# Shaping a minibinder against a Blautia YCII-related protein

A lone tryptophan, with a cysteine beside it, sits in one of the strands that make up this binding site. The target is a YCII-related domain-containing protein from Blautia, possibly just one domain of it, and the binder is a 94-residue minibinder. Every structure and outcome here is computed, and nothing has been measured.

Target sequence: MKYVLIFSDGESIEAETCETRKEAHEKMVKSYEKYYPEDQNETWADMSYLGEESALLYLNGDGTCCWSIYAV

Starting binder: QKLRYRFKNPSSADARIAKYIILALFANGEKVLEILEDEGIEIEDEDELEELLDKNGVDFDDIISFFEKLGLSSEEIDQIIEQALSFVREARSQ

Backbone model:
């Protein structure tokens, strides 16, 4: 069984294969933290989430990033 | 292995909708599902997905090739597409 981490910023799709769910999740968390705005206000923070198999990040209302993990 | 695919015509209003369709399918974005619902866009099967992507400047064969280059088998690609379509169908049945 392998895992596919899919990310999009609305301009492109990135995908990465991982051997374990833990590896895919850790990469998702690092990516989410990399894109997280330094001055994100409370409204956009409340609408954003980082879950076990998916994530949604609002960039101060200027755009969105999404992540998903698929098992195949 | 990690790969990136950039959309070919990102600036048009129609290309913007295609981006939202891809986000809903492959990145499981709740916000994007709301946009599809507000626009009255329904995606019941792979043929409809291909038509909507083509109409909005995204060649579905390019998406399939992207996953093939990532090293996924046709069965693994089918699993991802079906899971994504199932998610969209379930969201609209609410």
């Amino acid at each position: 069984m392998k895992y596919v981490l899919i990310f999009s910023d609305g301009e492109s799709i990135e995908a990465e294969t991982c051997e374990t769910r833990k590896e895919a999740h850790e990469k998702m968390v690092k990516s989410y933290e990399k894109y997280y705005p330094e001055d994100q206000n409370e409204t956009w923070a409340d609408m954003s989430y980082l879950g076990e198999e998916s994530a949604l990040l609002y960039l101060n209302g200027d755009g969105t990033c999404c992540w998903s993990i698929y098992a195949v | 292995q990690k790969l990136r695919y950039r959309f070919k015509n990102p600036s048009s209003a129609d290309a913007r909708i295609a981006k939202y369709i891809i986000l809903a399918l492959f990145a499981n974005g709740e916000k994007v599902l709301e946009i599809l619902e507000d626009e009255g866009i329904e995606i019941e099967d792979e043929d409809e997905l291909e038509e909507l992507l083509d109409k909005n400047g995204v060649d579905f064969d390019d998406i399939i090739s992207f996953f093939e280059k990532l090293g996924l088998s046709s069965e693994e690609i089918d699993q991802i597409i079906e899971q994504a379509l199932s998610f969209v169908r379930e969201a609209r049945s609410q």

In the starting model, the binder's first strand pairs with the target strand around Ile13 and Ala15, while its helices cover neighboring strands. Each step mutates the current lead, the best design so far, and is judged against it.

## Step 1: valine in place of Lys2, alanine in place of Glu76

Binder Lys2 forms a salt bridge with target Glu14, and binder Glu76 forms one with target Lys2. Can the interface spare these charges?

Result: Predicted affinity falls sharply. No reliable pose emerges, plausibly because neither replacement can form a salt bridge.

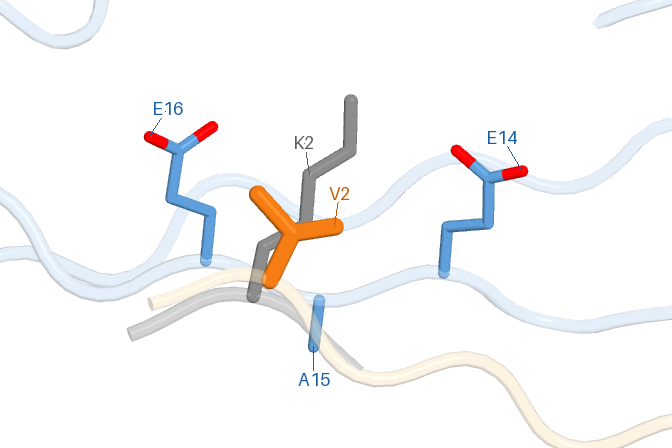
Valine in place of binder Lys2 near target Glu14, Ala15 and Glu16, with the old side chain gray, the new one orange and target residues blue. Throughout, dashed lines are the polar contacts of just the one model drawn; the text counts only contacts that most of the models share.

## Step 2: lysine in place of Tyr5, isoleucine in place of Phe66, asparagine in place of Gly71

Binder Tyr5 pairs its backbone with target Ile13, Phe66 covers target Ile13 through Ala15, and Gly71 grazes target Lys2. What happens without the two rings?

Result: The variant is predicted to bind more weakly. Lys5 keeps the pairing, but Ile66 hardly reaches the strand and the salt bridge to target Glu14 disappears. Thinner hydrophobic cover may contribute.

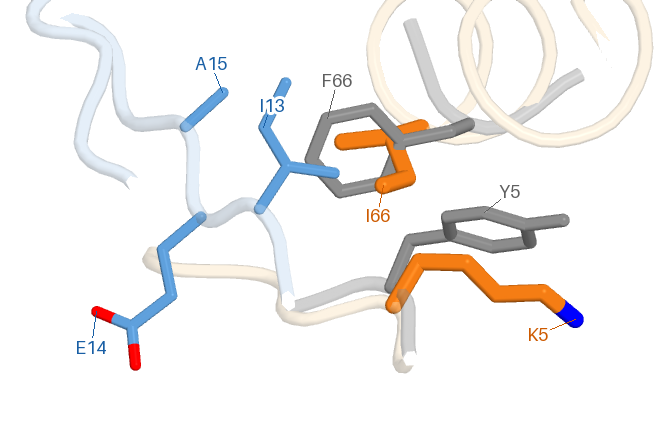
Isoleucine in place of binder Phe66 and lysine in place of Tyr5, with target Ile13, Glu14 and Ala15.

## Step 3: alanine in place of Leu23

Binder Leu23, in the first helix, rests on target Cys66. How does a much smaller side chain fare?

Result: This mutation is expected to enhance affinity, and the variant becomes the current lead. Ala23 only brushes the target, but binder Tyr20 now meets target Gly10, Ala27 meets target Ser8, and Phe26 gains a backbone hydrogen bond to target Tyr70. Removing bulk probably lets the helix settle better.

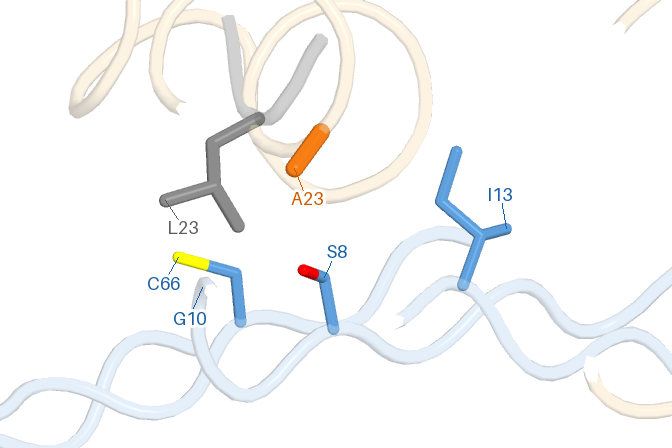
Alanine in place of binder Leu23, with target Ser8, Gly10, Ile13 and Cys66.

## Step 4: lysine in place of Phe26, alanine in place of Leu70, lysine in place of Glu76

Binder Phe26 touches target Ile6, Leu70 lies against target Ala15 and Thr17, and Glu76 pairs with target Lys2. Will the site take more positive charge?

Result: The trio is expected to hurt badly, and the model finds no convincing pose. Lost hydrophobic packing and repulsion from target Lys2 are both possible causes.

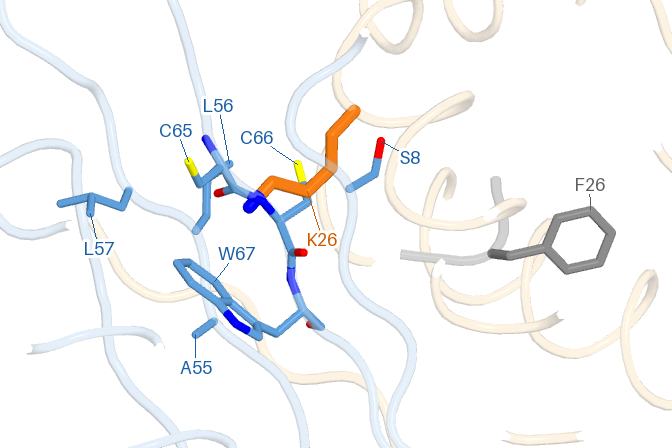
Lysine in place of binder Phe26, laid onto the earlier pose, near target Ser8, Leu56, Cys66 and Trp67.

## Step 5: serine in place of Gln1, leucine in place of Phe26, arginine in place of Lys31

Binder Gln1 hydrogen-bonds to target Thr17, Phe26 sits on target Ile6, and Lys31 lies across target Leu56, Thr64 and Cys66. Do chemically similar replacements matter?

Result: Predicted affinity rises, and all three mutations carry forward. Each new residue keeps its predecessor's partners, so the contacts do not explain the gain.

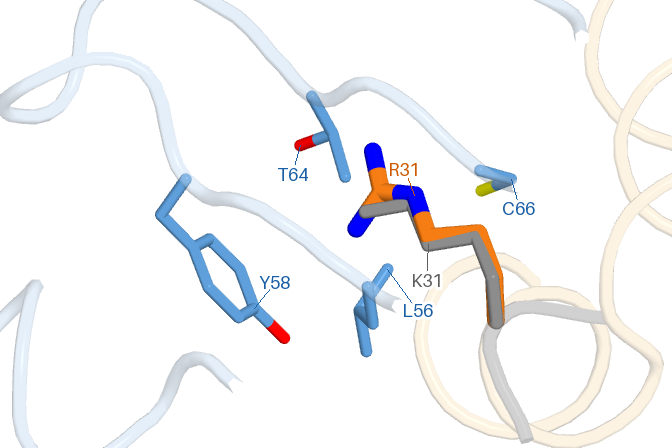
Arginine in place of binder Lys31, with target Leu56, Tyr58, Thr64 and Cys66.

## Step 6: glutamine in place of Arg4, tryptophan in place of Glu30, phenylalanine in place of Leu70

Binder Arg4 forms a salt bridge with target Asp9, Glu30 skims target Tyr49, and Leu70 touches target Ala15 and Thr17. What do neutral and aromatic replacements bring?

Result: This design is predicted to bind much more weakly. Trp30 settles on target Tyr49 and Phe70 reaches target Val4, but Gln4 loses the salt bridge and binder Leu72 leaves Val4. The ring at 70 may crowd its neighbors.

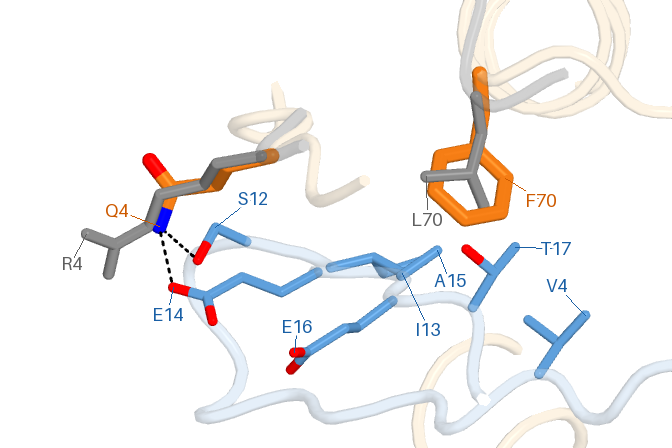
Glutamine in place of binder Arg4 and phenylalanine in place of Leu70, with target Val4 and Ser12 through Thr17.

## Step 7: lysine in place of Tyr5, arginine in place of Phe7

Binder Tyr5 and Phe7 pair their backbones with target Ile13 and Glu11, and Phe7 also covers Glu11 through Ile13. Do basic residues suit this acidic strand?

Result: A large drop in affinity is predicted. Neither new residue holds a stable contact, and binder Ser1 lets go of target Thr17. Lys5 stayed paired in step 2, which casts suspicion on losing Phe7.

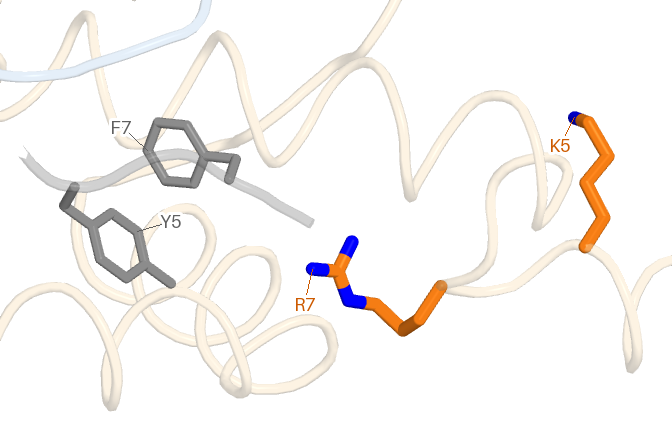
Arginine in place of binder Phe7 and lysine in place of Tyr5, with the old binder laid onto the new pose and no target residue close enough to draw.

## Step 8: isoleucine in place of Leu3

Binder Leu3 pairs its backbone with target Ala15. Does moving the side chain's branch point matter?

Result: The swap is expected to reduce affinity. The pairing survives, but binder Ser1 loses a hydrogen bond to target Thr17, perhaps because the strand's end shifts.

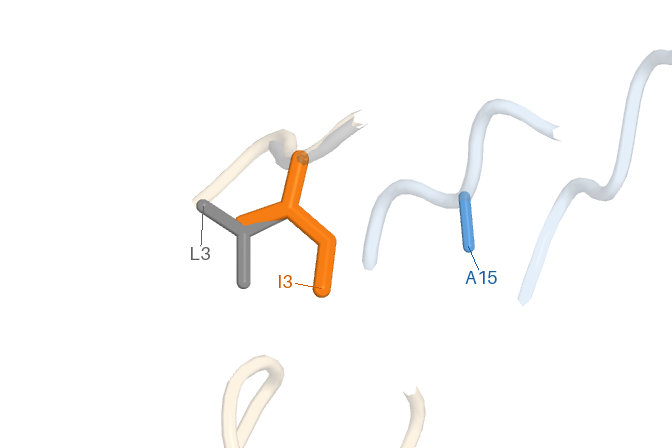
Isoleucine in place of binder Leu3, beside target Ala15.

## Step 9: phenylalanine in place of Leu3, glycine in place of Ala27

Binder Leu3 pairs with target Ala15, while Ala27 touches target Cys66 and bonds to the backbone of Trp67 and Ser68. What if one grows and the other shrinks?

Result: Predicted affinity falls steeply. Phe3 pairs with target Ile13 instead, suggesting a slipped strand, and Gly27 loses the backbone pairing with target Trp67 and Ser68.

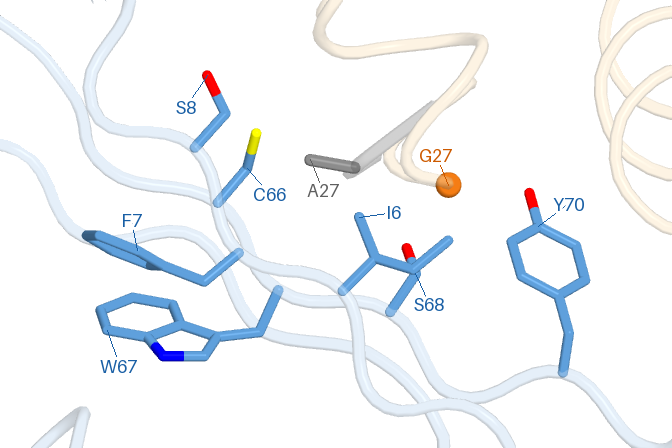
Glycine in place of binder Ala27, with target Ile6 through Ser8, Cys66 through Ser68, and Tyr70.

## Step 10: phenylalanine in place of Leu26, lysine in place of Ala84

Binder Leu26 contacts target Ile6, and Ala84 only just reaches target Tyr70. How do larger side chains fare?

Result: Together they are expected to hurt considerably. Phe26 adds target Ile13 and Lys84 hydrogen-bonds to target Tyr70, while binder Glu76 stops packing against target Lys2. These changes do little to explain so large a loss.

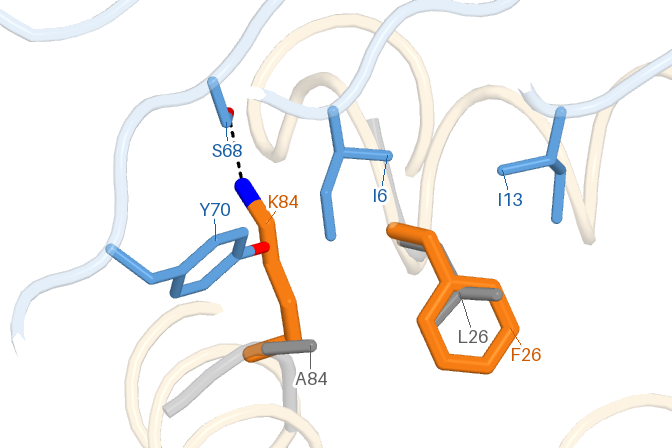
Phenylalanine in place of binder Leu26 and lysine in place of Ala84, with target Ile6, Ile13, Ser68 and Tyr70.

## Step 11: tyrosine in place of Lys2, phenylalanine in place of Leu26, proline in place of Leu70

Binder Lys2 pairs with target Glu14, Leu26 touches target Ile6, and helical Leu70 meets target Ala15 and Thr17. Can rings take over these jobs?

Result: The variant is predicted to bind far more weakly, with no trustworthy pose. Tyrosine cannot keep the salt bridge, and proline may distort the helix.

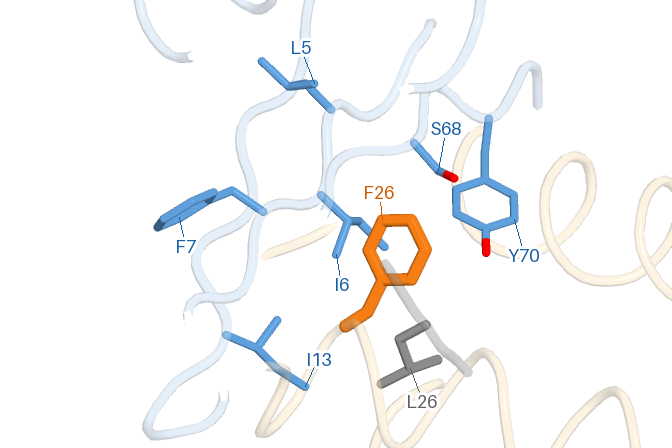
Phenylalanine in place of binder Leu26, laid onto the earlier pose, near target Ile6, Ile13, Ser68 and Tyr70.

## Step 12: tryptophan in place of Leu70

Binder Leu70 sits against target Ala15 and Thr17. What does the largest side chain do here?

Result: This single mutation is expected to reduce affinity greatly, and the binder cannot be placed with confidence. Alanine, phenylalanine and proline also appeared here in much poorer variants, so the spot probably suits leucine's size and shape.

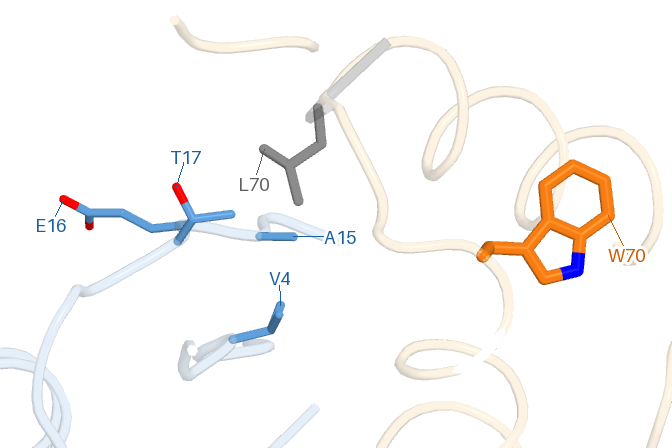
Tryptophan in place of binder Leu70, laid onto the earlier pose, with target Val4, Ala15, Glu16 and Thr17.

## Step 13: tryptophan in place of Phe7, tyrosine in place of Leu25, isoleucine in place of Ala27

Binder Phe7 covers target Glu11 through Ile13, Leu25 grazes target Tyr70, and Ala27 lies against target Cys66 through Ser68. Is there room for more bulk?

Result: Predicted affinity drops a long way. Trp7 and Ile27 touch more of the target, but the backbone pairing at 27 goes, as does binder Asn28's hydrogen bond to target Ala55. Isoleucine may hold the binder's backbone too far off.

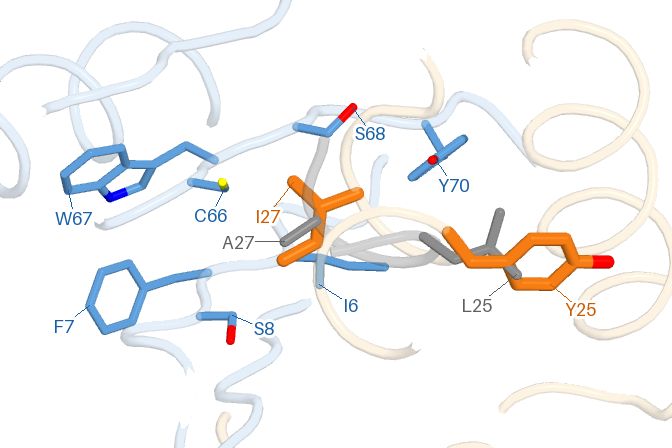
Isoleucine in place of binder Ala27 and tyrosine in place of Leu25, near target Ile6, Cys66, Trp67, Ser68 and Tyr70.

## Step 14: isoleucine in place of Asn28

Binder Asn28, in a loop, hydrogen-bonds to target Tyr49 and the backbone of Ala55. Can a hydrophobic residue stand in?

Result: The change is expected to hurt severely. Ile28 lies against target Tyr70 instead, and binder Ala27 loses its bond to target Trp67. Asparagine's amide likely anchors this loop.

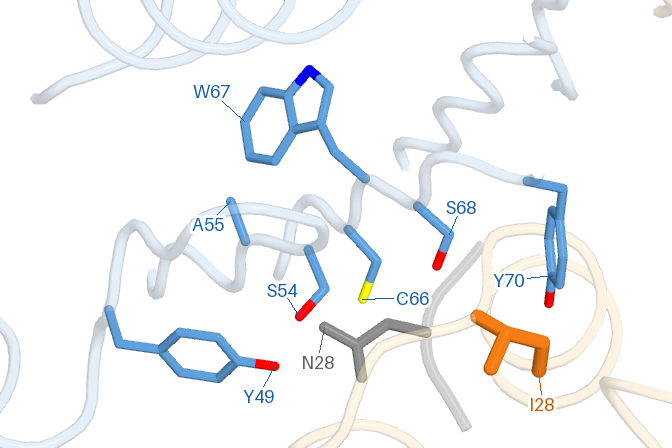
Isoleucine in place of binder Asn28, with target Tyr49, Ala55, Cys66, Trp67 and Tyr70.

## Step 15: lysine in place of Phe7, phenylalanine in place of Glu76

Binder Phe7 covers target Glu11 through Ile13, and Glu76 pairs with target Lys2. What if a ring becomes a charge and a charge becomes a ring?

Result: Much weaker binding is predicted, without a dependable pose. Losing either the aromatic packing or the salt bridge could be responsible.

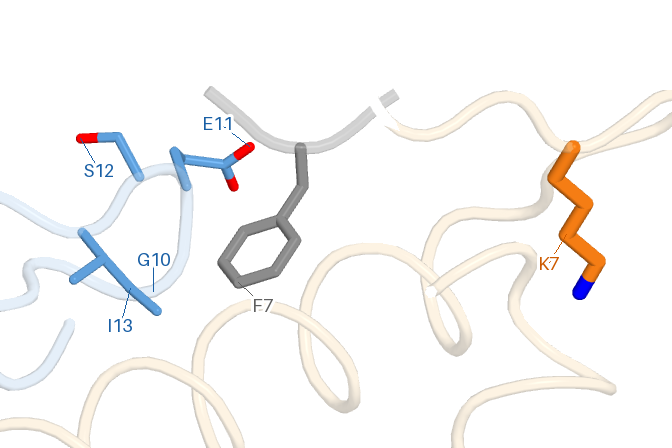
Lysine in place of binder Phe7, laid onto the earlier pose, with target Gly10 through Ile13.

## Step 16: arginine in place of Lys2, glutamate in place of Ala27

Binder Lys2 pairs with target Glu14, and Ala27 sits against target Cys66 through Ser68. Do longer, charged side chains fit?

Result: The pair is expected to reduce affinity sharply. Arg2 loses the salt bridge, Glu27 scarcely meets the target, and binder Asn28 loses its bonds to target Tyr49 and Ala55. As with glycine and isoleucine, the backbone pairing at 27 vanishes, suggesting a space that fits alanine closely.

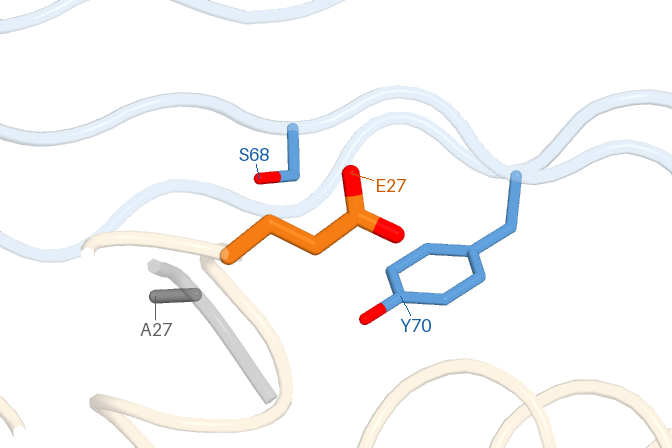
Glutamate in place of binder Ala27 near target Ser68 and Tyr70, with the old binder laid onto the new pose.

## Step 17: proline in place of Gly29, lysine in place of Phe87

Binder Gly29, in the second helix, and Phe87, in the last, make no lasting contact with the target. Can such positions affect binding?

Result: The variant is predicted to bind more tightly and becomes the current lead. Pro29 brushes target Ser68 and Tyr70, while Lys87 stays clear. Binder Ala27 gains packing against target Ile6 and Phe7, and Arg31 hydrogen-bonds to target Tyr58. Proline may stiffen the neighboring loop, though neither mutation is tested alone.

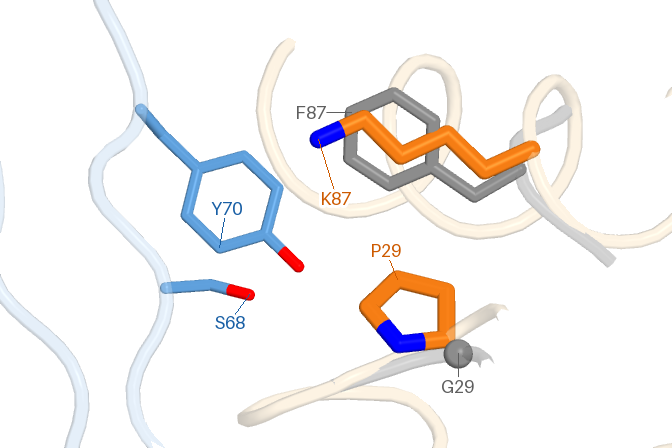
Proline in place of binder Gly29 and lysine in place of Phe87, with target Ser68 and Tyr70.

## Step 18: glycine in place of Ala18, threonine in place of Asp45

Binder Ala18, in the first helix, and Asp45, in a loop, also sit clear of the target. What does changing them do?

Result: Predicted affinity falls substantially. Neither new residue touches the target, yet binder Ala27 leaves target Ile6 and Arg31 loses its bond to target Tyr58. Glycine may loosen the helix that positions Ala27.

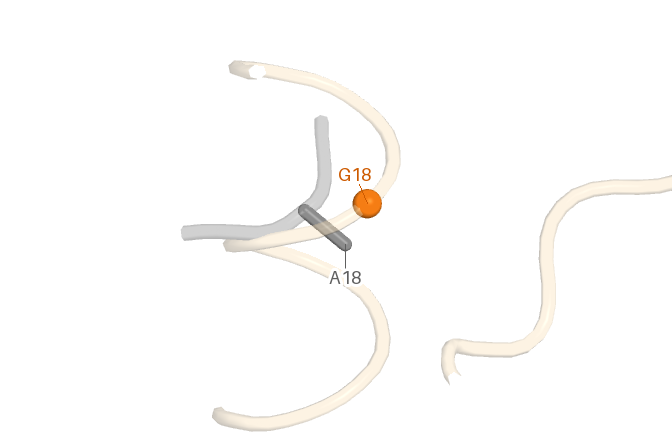
Glycine in place of binder Ala18, with no target residue close enough to draw.

## What this target wants

The best design comes from step 17 and carries Ser1, Ala23, Leu26, Pro29, Arg31 and Lys87. It is predicted to bind far more tightly than the start, with a confidently modelled interface.

Final binder: SKLRYRFKNPSSADARIAKYIIAALLANPERVLEILEDEGIEIEDEDELEELLDKNGVDFDDIISFFEKLGLSSEEIDQIIEQALSKVREARSQ

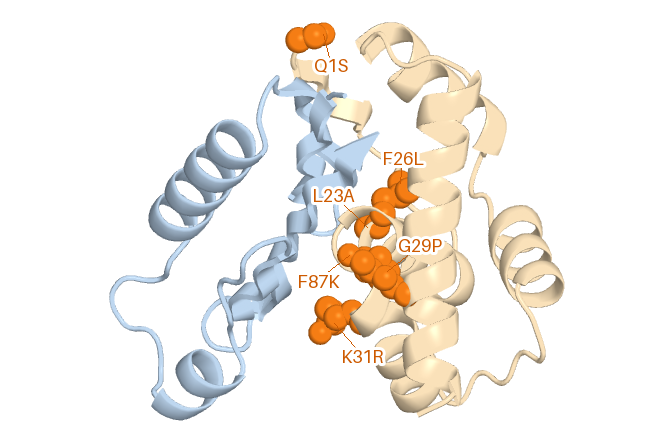
The final complex, with the target pale blue, the binder pale orange and side chains that differ from the start as orange spheres.

The predictions favor a binder strand paired along target Glu11 to Thr17, with leucine at binder position 3 and phenylalanine at 7. They also favor keeping the salt bridges from binder Lys2 to target Glu14 and from binder Glu76 to target Lys2, although those residues are only ever changed alongside others.

Near target Cys66 through Ser68, the models prefer alanine at binder positions 23 and 27, followed by the hydrogen-bonding Asn28. Binder Leu26, Phe66 and Leu70 supply hydrophobic cover over target Ile13, Ala15 and Thr17, while Ile80 covers target Val4, Tyr70 and Val72.

The predictions argue against extra bulk at binder positions 27 and 70, a hydrophobic residue at 28, a charge at 7 and, tentatively, glycine in the first helix. On this target, they reward a close fit that preserves backbone pairing more than they reward added side-chain contact.